The target is a bacterial hydrolase of the alpha/beta fold family.

Target sequence: MKGTAGELFVDDGGTGPGTPVVFVHSACGDTRQWAAQLQQVRKQRRAVALDLRGHGRSTLTLNADFTVEDFSQDVATVVDGLGLSRVVLVGHSLGGAVCVAYAAAHPERVAGLFLLDPASDGREVPKEAAEGMMAALDTDGWAQVIEQYWGTLLEPSTPQVREQVLGQLRRTQRAAVKAAMGSLLKFDPVTALKRYPGPSLSVITPLNQTPGAYHVLVPSLPSKLVTGTGHWVQLDAPEQVNTLLEGFLATVP

Starting nanobody, numbered sequentially along the chain: QVQLVESGGGLVQAGGSLRLSCAVSGRYFIFFTQGWFRQAPGKEREFVATISVIGGKTLYADSVKGRFTISRDTAKNMVFLQMNSLKIEDTALYYCAVSYNVNEEPSTESGEYDYWGQGTQVTVSS

Here is the predicted structure of the unmutated complex.
């Protein structure tokens, strides 16, 4: 599917009368991170996942300092290209921010927001810390820095989940990695969440129990804590995520 | 804000060993240099050891080279100081610190560290 910054890979399947679900992966991820959720949801409805620009099988033909809103154009391309009038959005980490940005721009197109350990408000990061992080990504050691950071997010995960996630990180284009991290430092999730009045849920881990978490900054956003997993809850506890997602979908027309 | 909590201090005989730990709260700390400093009674705070963000490069004060080892567990947001062959002169309050300076050369200057723990006391007896 042709996008604004390259070709987009789309995994589209499932049939049924329920509102279609669109899945958006984390920074440095791809559609394969949703395998268990796609299988479950497709029993009852259409479910779609995409690779964001420069991730997985999607290309990136323009190097720029993309915003979260720019990444959300990939969701718009897929939703419009498949003729989907309303969708439930499921976003993980960066994908959470991307889904929030899309819903803020198109609230009438979004039947519900299901956020899975969404990225925190990066504007709450002290300026010097944010500058230090981006400077580290500009060094020759950038890949080691990012892999060490992902290691902290994967600490409780199994060797199999760690291998999958780190492998997907290593295949992500450097320009996409830098743009994803930089975009999160600038995104305003508070204004965006307030522009979406529909059903929402933020499923969080202890990593998201911070002052900058979306559910802390926007108290009207419901939250549910999951423990015993790393940041990739859908890989570490796929059945628990499926239960929460099916429960959420039951509350959406 | 970043918070740092040191532990592992105590009383030890000369020639003995201690392992200090520093738990660092907050996301993104891994992108910054971590260091250990110490302050003996009546003296200014002095550099002990540092480990850089990139490549894990380490520097040590001359007085501790070969005896102390700085390390970290990035998955657990932990920094360690293994102290071997302790001397009476090593008696001090030991501080963990974080620097936002990402230079490949780790900083040895206390004024370049942005966040500090409360310290853990190490007392070496004869």

Every structure and binding outcome here is a computational prediction, and none comes from an experiment.

## Design 1: positions 56 and 114

The starting binder has no reliable pose, so no contacts can be assigned to its Gly56 in CDR2 or Asp114 in CDR3. After Gly56Asn + Asp114Asn, does it bind the target more or less avidly?

Prediction: More avidly, it seems. A pose emerges, although neither asparagine keeps a steady hold on the target, so direct contacts do not explain the gain. Both substitutions are kept, making this the reference, the best design so far.

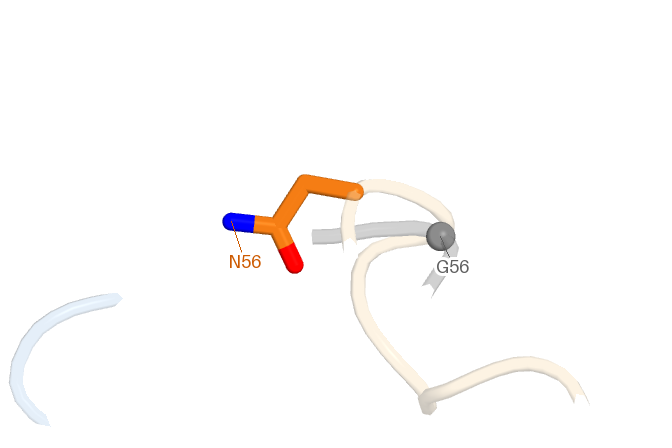
Gly56Asn, with no target residue near enough to draw; close-ups show old side chains in gray, new ones in orange and target residues in blue. The close-ups each come from a single predicted structure, whose polar contacts are dashed; the text goes by what most predictions agree on, which may be fewer bonds.

## Design 2: positions 28 and 31

In CDR1, Tyr28 rests on the target's Val125 and Met133, and Phe31 on its Met133, Val145 and Tyr149. Relative to the reference, is Tyr28Phe + Phe31Tyr a tighter or a looser binder?

Prediction: Looser, and the pose becomes uncertain. The pair removes one hydroxyl and adds another. Burying the new one against a largely hydrophobic patch may be costly, but either substitution could be responsible. Neither is kept.

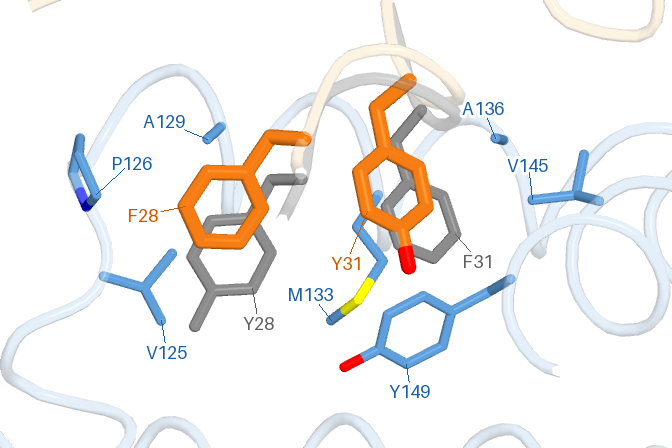
Tyr28Phe + Phe31Tyr near the target's Val125, Met133, Val145 and Tyr149.

## Design 3: position 28

Tyr28Gln replaces the binder's ring on the target's Val125 and Met133 with a flexible, polar side chain. Will the target be bound less tightly?

Prediction: No, about equally tightly. Gln28 only grazes the target's Val125 and Ala129, and the binder's Ala75 loses touch with target Glu155. The ring apparently contributes little. The reference stands.

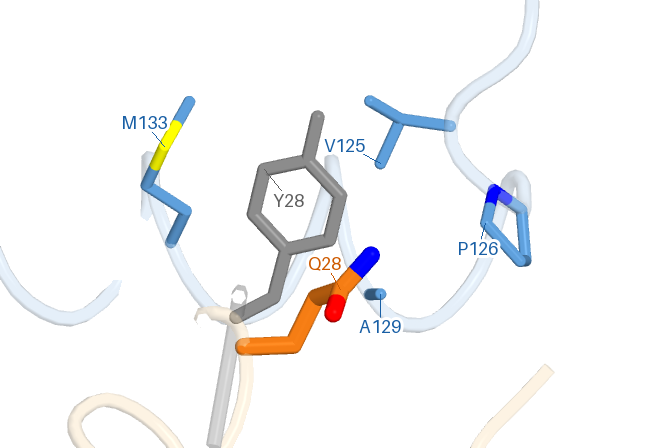
Tyr28Gln beside the target's Val125, Pro126, Ala129 and Met133.

## Design 4: positions 31 and 32

The binder's Phe31 lies against the target's Met133, Val145 and Tyr149, and its Phe32 against Ala129 and Gly132. True or false: Phe31Met + Phe32Arg makes the binder weaker.

Prediction: True, it becomes much weaker, with no dependable pose. Arginine brings a charge to a nonpolar stretch of helix, a plausible cause, though its effect cannot be separated from the methionine's. Both are dropped.

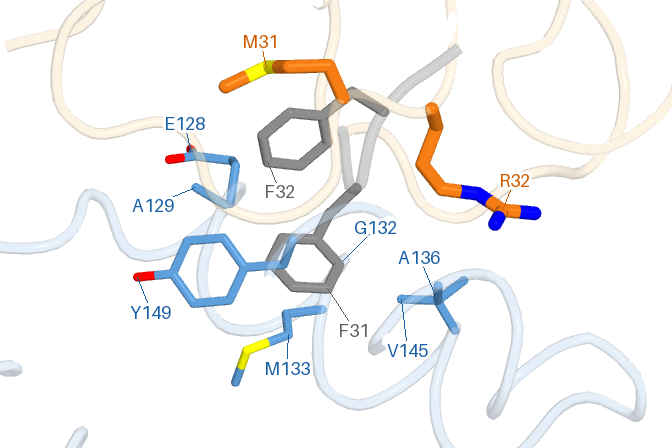
Phe31Met + Phe32Arg near the target's Ala129, Gly132, Met133, Val145 and Tyr149.

## Design 5: positions 27 and 100

Arg27 in CDR1 just brushes the target's Tyr149, while Tyr100 in CDR3 leans on its Glu128. Does Arg27Met + Tyr100Asp improve recognition of the target?

Prediction: No, recognition worsens sharply, and no clear pose remains. Aspartate gives up the ring's packing surface and may be repelled by Glu128. Losing the arginine could also matter. The reference is unchanged.

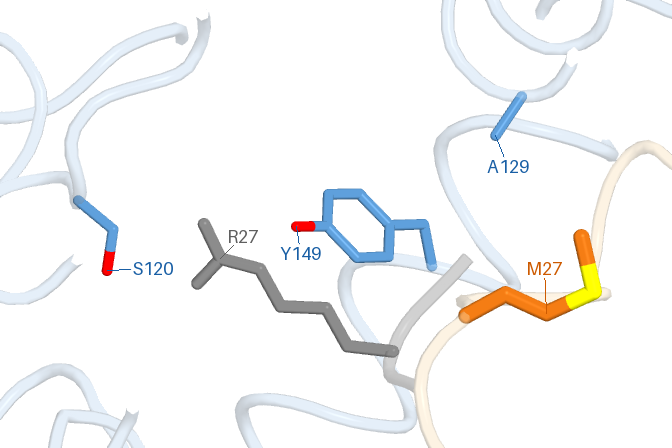
Arg27Met laid onto the earlier design's pose, with the target's Ser120, Ala129 and Tyr149.

## Design 6: position 30

Ile30 in CDR1 sits against the target's Gln148 and Tyr149. After Ile30Pro, does the binder bind more or less avidly?

Prediction: More avidly, it seems. Pro30 keeps both contacts, reaches target Thr152 and forms a backbone hydrogen bond to Gln148. The binder's Val53 gains its own backbone hydrogen bond to Gln148 and meets Val145, while its Lys76 meets Glu155.

Proline restricts the backbone, so it may hold the loop in a shape that suits this helix. This design becomes the reference.

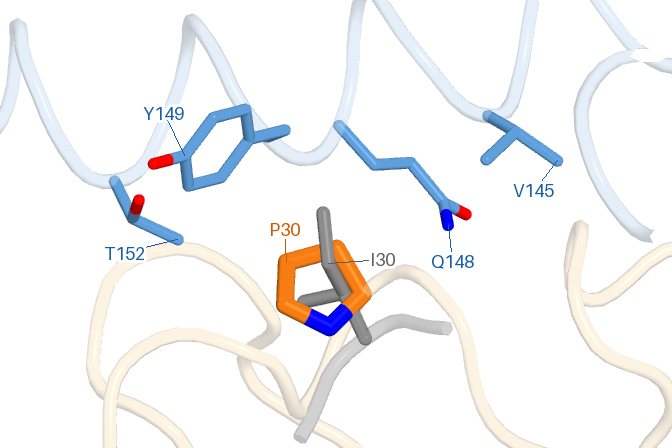
Ile30Pro against the target's Val145, Gln148, Tyr149 and Thr152.

## Design 7: positions 28 and 100

The binder's Tyr28 touches the target's Val125 and Met133, and its Tyr100 now covers Glu128, Ala129 and Gly132. Is Tyr28Leu + Tyr100Pro a tighter or a looser binder than the reference?

Prediction: Far looser, without a trustworthy pose. Since position 28 tolerated glutamine, suspicion falls on Pro100, which removes a broad ring and may distort CDR3. Neither substitution is retained.

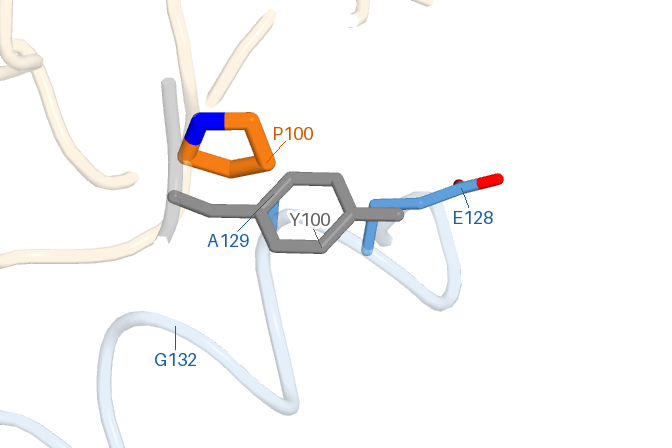
Tyr100Pro beside the target's Glu128, Ala129 and Gly132.

## Design 8: positions 31 and 53

The binder's Phe31 contacts the target's Met133, Val145 and Tyr149. In CDR2, Val53 touches Val145 and makes a backbone hydrogen bond to Gln148. Will the target be bound less tightly after Phe31Pro + Val53Ile?

Prediction: No, more tightly, and the pose shifts. Pro31 has no lasting target contact. Ile53 lies against Gln148, with its backbone hydrogen bond now going to Gln144.

In CDR1, Arg27 gains contact with target Thr210, Tyr28 trades Met133 for Pro126, and Phe29 meets Ala129, while Pro30 lets go of Gln148. Consecutive prolines may reshape the loop enough to offset the lost ring, but neither substitution can be credited alone. Both enter the reference.

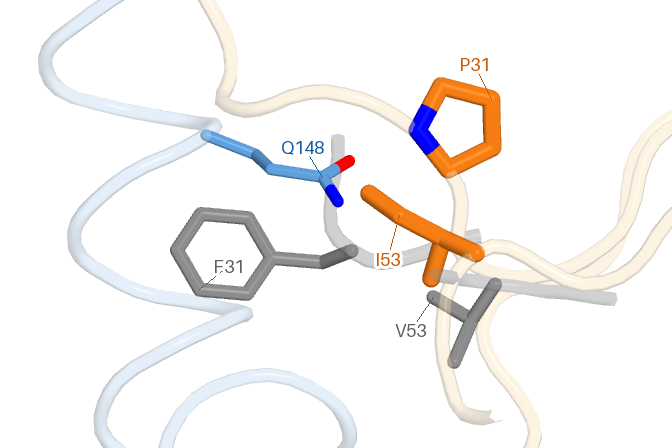
Phe31Pro + Val53Ile near the target's Gln148, with the old binder laid onto the new pose.

## Design 9: positions 100 and 115

In CDR3, Tyr100 rests on the target's Glu128 and Ala129, and Tyr115 hydrogen-bonds to Glu128. True or false: Tyr100Asn + Tyr115Phe makes the binder weaker.

Prediction: True, far weaker. Asn100 only skims Ala129 and Gly132, and Phe115, lacking a hydroxyl, makes no steady contact. The binder's Asn114 also leaves Glu128, and its Ile53 loses the bond to Gln144. The pair seems to dismantle CDR3's hold around Glu128, and is discarded.

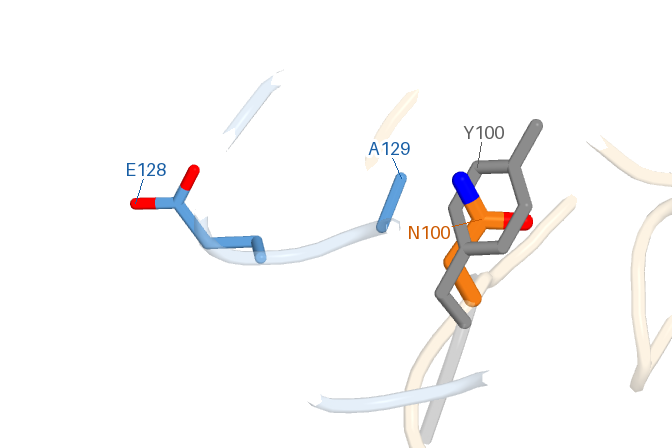
Tyr100Asn beside the target's Glu128 and Ala129.

## Design 10: position 105

Glu105 in CDR3 has no persistent contact with the target. Does Glu105Asp improve recognition?

Prediction: No, recognition is essentially unaffected. Aspartate keeps the charge on a shorter side chain and likewise makes no steady contact, which probably explains the indifference. Glu105 stays.

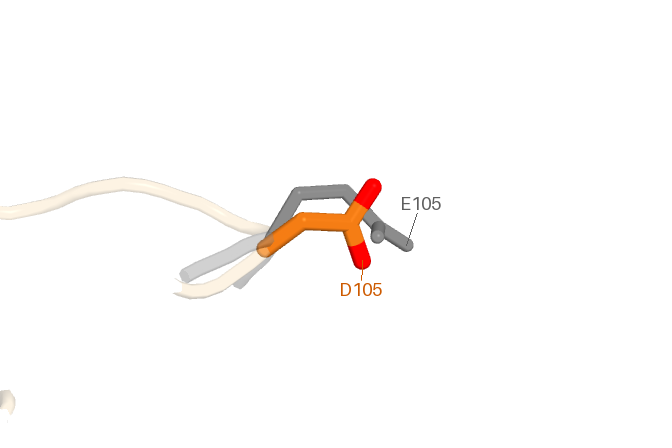
Glu105Asp, with no target residue close enough to draw.

## Design 11: positions 28 and 100

The binder's Tyr28 lies on the target's Val125 and Pro126, and its Tyr100 on Glu128 and Ala129. After Tyr28Trp + Tyr100Lys, does it bind more or less avidly?

Prediction: Much less avidly, it seems, and the pose is no longer reliable. Lysine might have paired with Glu128, yet this design fares badly, as did those with aspartate, proline or asparagine there. That suggests position 100 needs its ring more than a complementary charge, though bulky Trp28 may share the blame. Both are dropped.

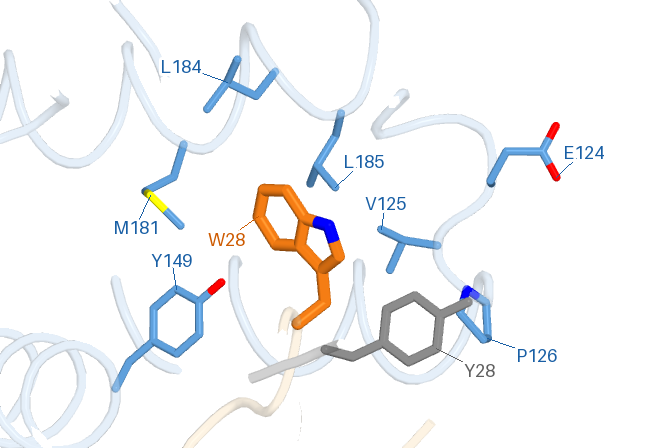
Tyr28Trp near the target's Val125, Pro126, Tyr149, Met181 and Leu185.

## Design 12: positions 28 and 53

The binder's Tyr28 contacts the target's Val125 and Pro126, while its Ile53 touches Gln148 and hydrogen-bonds through its backbone to Gln144. Is Tyr28Val + Ile53Thr tighter or looser than the reference?

Prediction: Neither; affinity roughly matches. Val28 has no steady contact, and Thr53 loses the packing but keeps the hydrogen bond, which needs no particular side chain. Both original side chains appear dispensable. The reference stays.

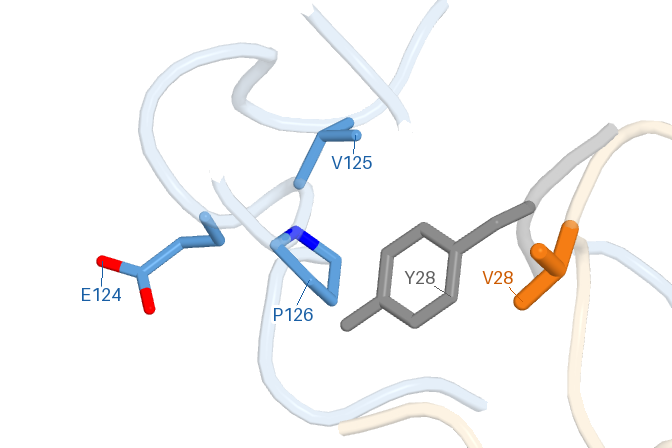
Tyr28Val beside the target's Glu124, Val125 and Pro126.

## Design 13: positions 32 and 52

The binder's Phe32 spans the target's Gly132, Met133, Ala136 and Val145, whereas Ser52 in CDR2 has no regular contact. Will the target be bound less tightly after Phe32Leu + Ser52Leu?

Prediction: No, more tightly. Leu32 touches just Ala136 and Val145, and Leu52 makes no steady contact. Nearby, the binder's Ile54 reaches target Gly141, and its Gly55 gains a backbone hydrogen bond to Gln144.

A smaller hydrophobic residue at 32 may let CDR2 settle closer, or Leu52 may shape that loop from within. Both are carried into the new reference.

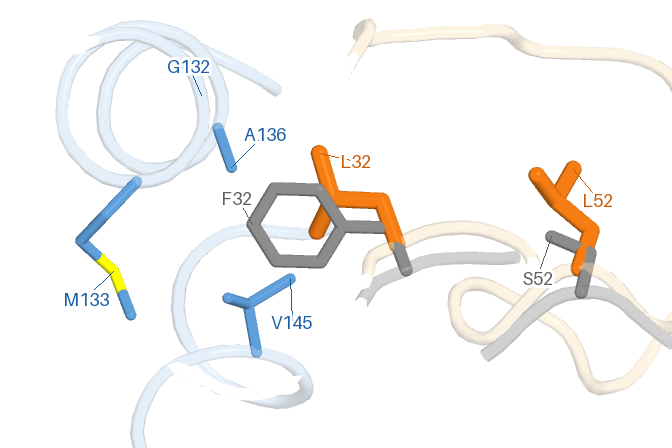
Phe32Leu + Ser52Leu with the target's Gly132, Met133, Ala136 and Val145.

## Design 14: positions 106 and 112

Neither Pro106 nor Glu112 in CDR3 touches the target consistently. True or false: Pro106Thr + Glu112Thr makes the binder weaker.

Prediction: False; binding barely shifts. Neither threonine engages the target. The binder's Tyr28, Pro30 and Ile53 gain contacts with Glu124, Thr152 and Val145 respectively, while its Phe29 loses Ala129 and Ala130 and its Leu32 loses Ala136. These changes may roughly cancel. The pair is not kept.

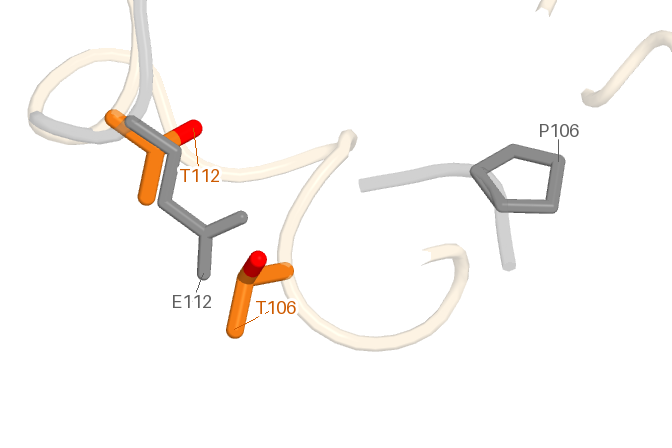
Pro106Thr + Glu112Thr, with the old binder laid onto the new pose and no target residue near enough to draw.

## Design 15: positions 53 and 114

The binder's Ile53 meets the target's Gln148 and makes a backbone hydrogen bond to Gln144, and its Asn114 rests on Glu128. Does Ile53Val + Asn114Gln improve recognition?

Prediction: No, recognition is about the same. Val53 loses the hydrogen bond but touches both Val145 and Gln148, and Gln114 still reaches Glu128. Each substitution largely preserves side-chain chemistry, which may be enough here. The reference holds.

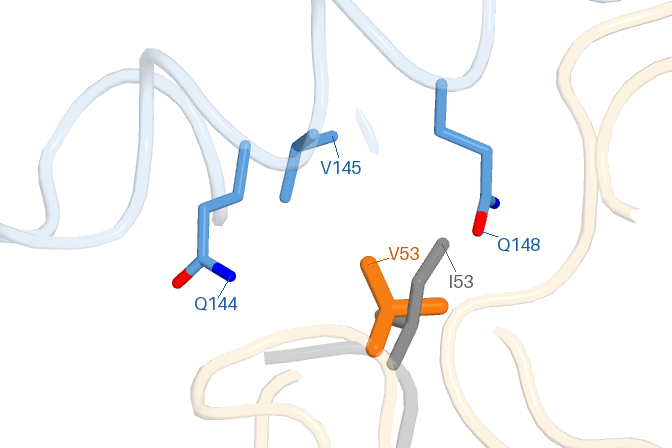
Ile53Val beside the target's Gln144, Val145 and Gln148.

## Design 16: position 105

In the reference that now carries Leu32 and Leu52, Glu105 still has no steady target contact. After Glu105Asp, does the binder bind more or less avidly?

Prediction: Apparently neither; binding looks unchanged. Asp105 also finds no lasting partner, suggesting this position lies outside the interface. It is not kept.

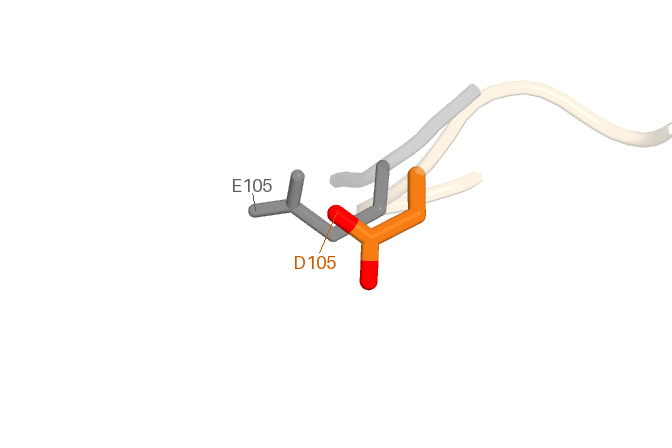
Glu105Asp, with no target residue within drawing range.

## What the target wants

The best is Design 13, carrying Ile30Pro + Phe31Pro + Phe32Leu + Ser52Leu + Val53Ile + Gly56Asn + Asp114Asn. It is predicted to bind far better than the start, with a confidently modelled interface.

Final sequence: QVQLVESGGGLVQAGGSLRLSCAVSGRYFPPLTQGWFRQAPGKEREFVATILIIGNKTLYADSVKGRFTISRDTAKNMVFLQMNSLKIEDTALYYCAVSYNVNEEPSTESGEYNYWGQGTQVTVSS

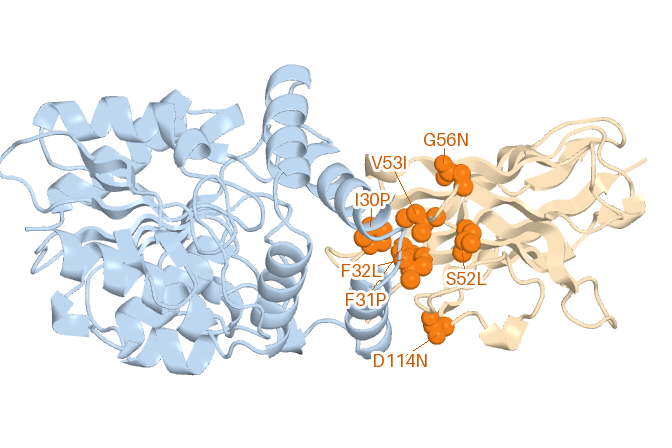
The final complex, with the target pale blue, the binder pale orange and side chains that differ from the start as orange spheres.

In CDR1, the predictions favor hydrophobic packing from a constrained loop. Phe29, never substituted, nestles among the target's Val125, Ala129, Ala130, Met133, Tyr149, Met181 and Leu185. Proline helps at 30, and Pro31 and Leu32 each arrived in a successful pair. Arg27 hydrogen-bonds to the backbone of target Leu207, while position 28 tolerates glutamine or valine.

CDR2 meets the target's Gln144 through backbone hydrogen bonds from Ile53 and Gly55, and position 53 accepts isoleucine, valine or threonine. The framework also contributes: Arg72 hydrogen-bonds to target Gln148, Thr74 lies against it, and Ala75 and Lys76 touch Glu155.

In CDR3, the predictions favor Tyr100 for packing, Tyr115 for its hydrogen bond and an amide side chain at 114, all gathered around the target's Glu128. Val102 covers the target's Ala135 and Ala136, while the changes tried at 105, 106 and 112 make little difference.

The predictions argue against replacing Tyr100, removing the hydroxyl of Tyr115, or placing a charge at 32 against the target's nonpolar patch, though each warning rests on paired substitutions.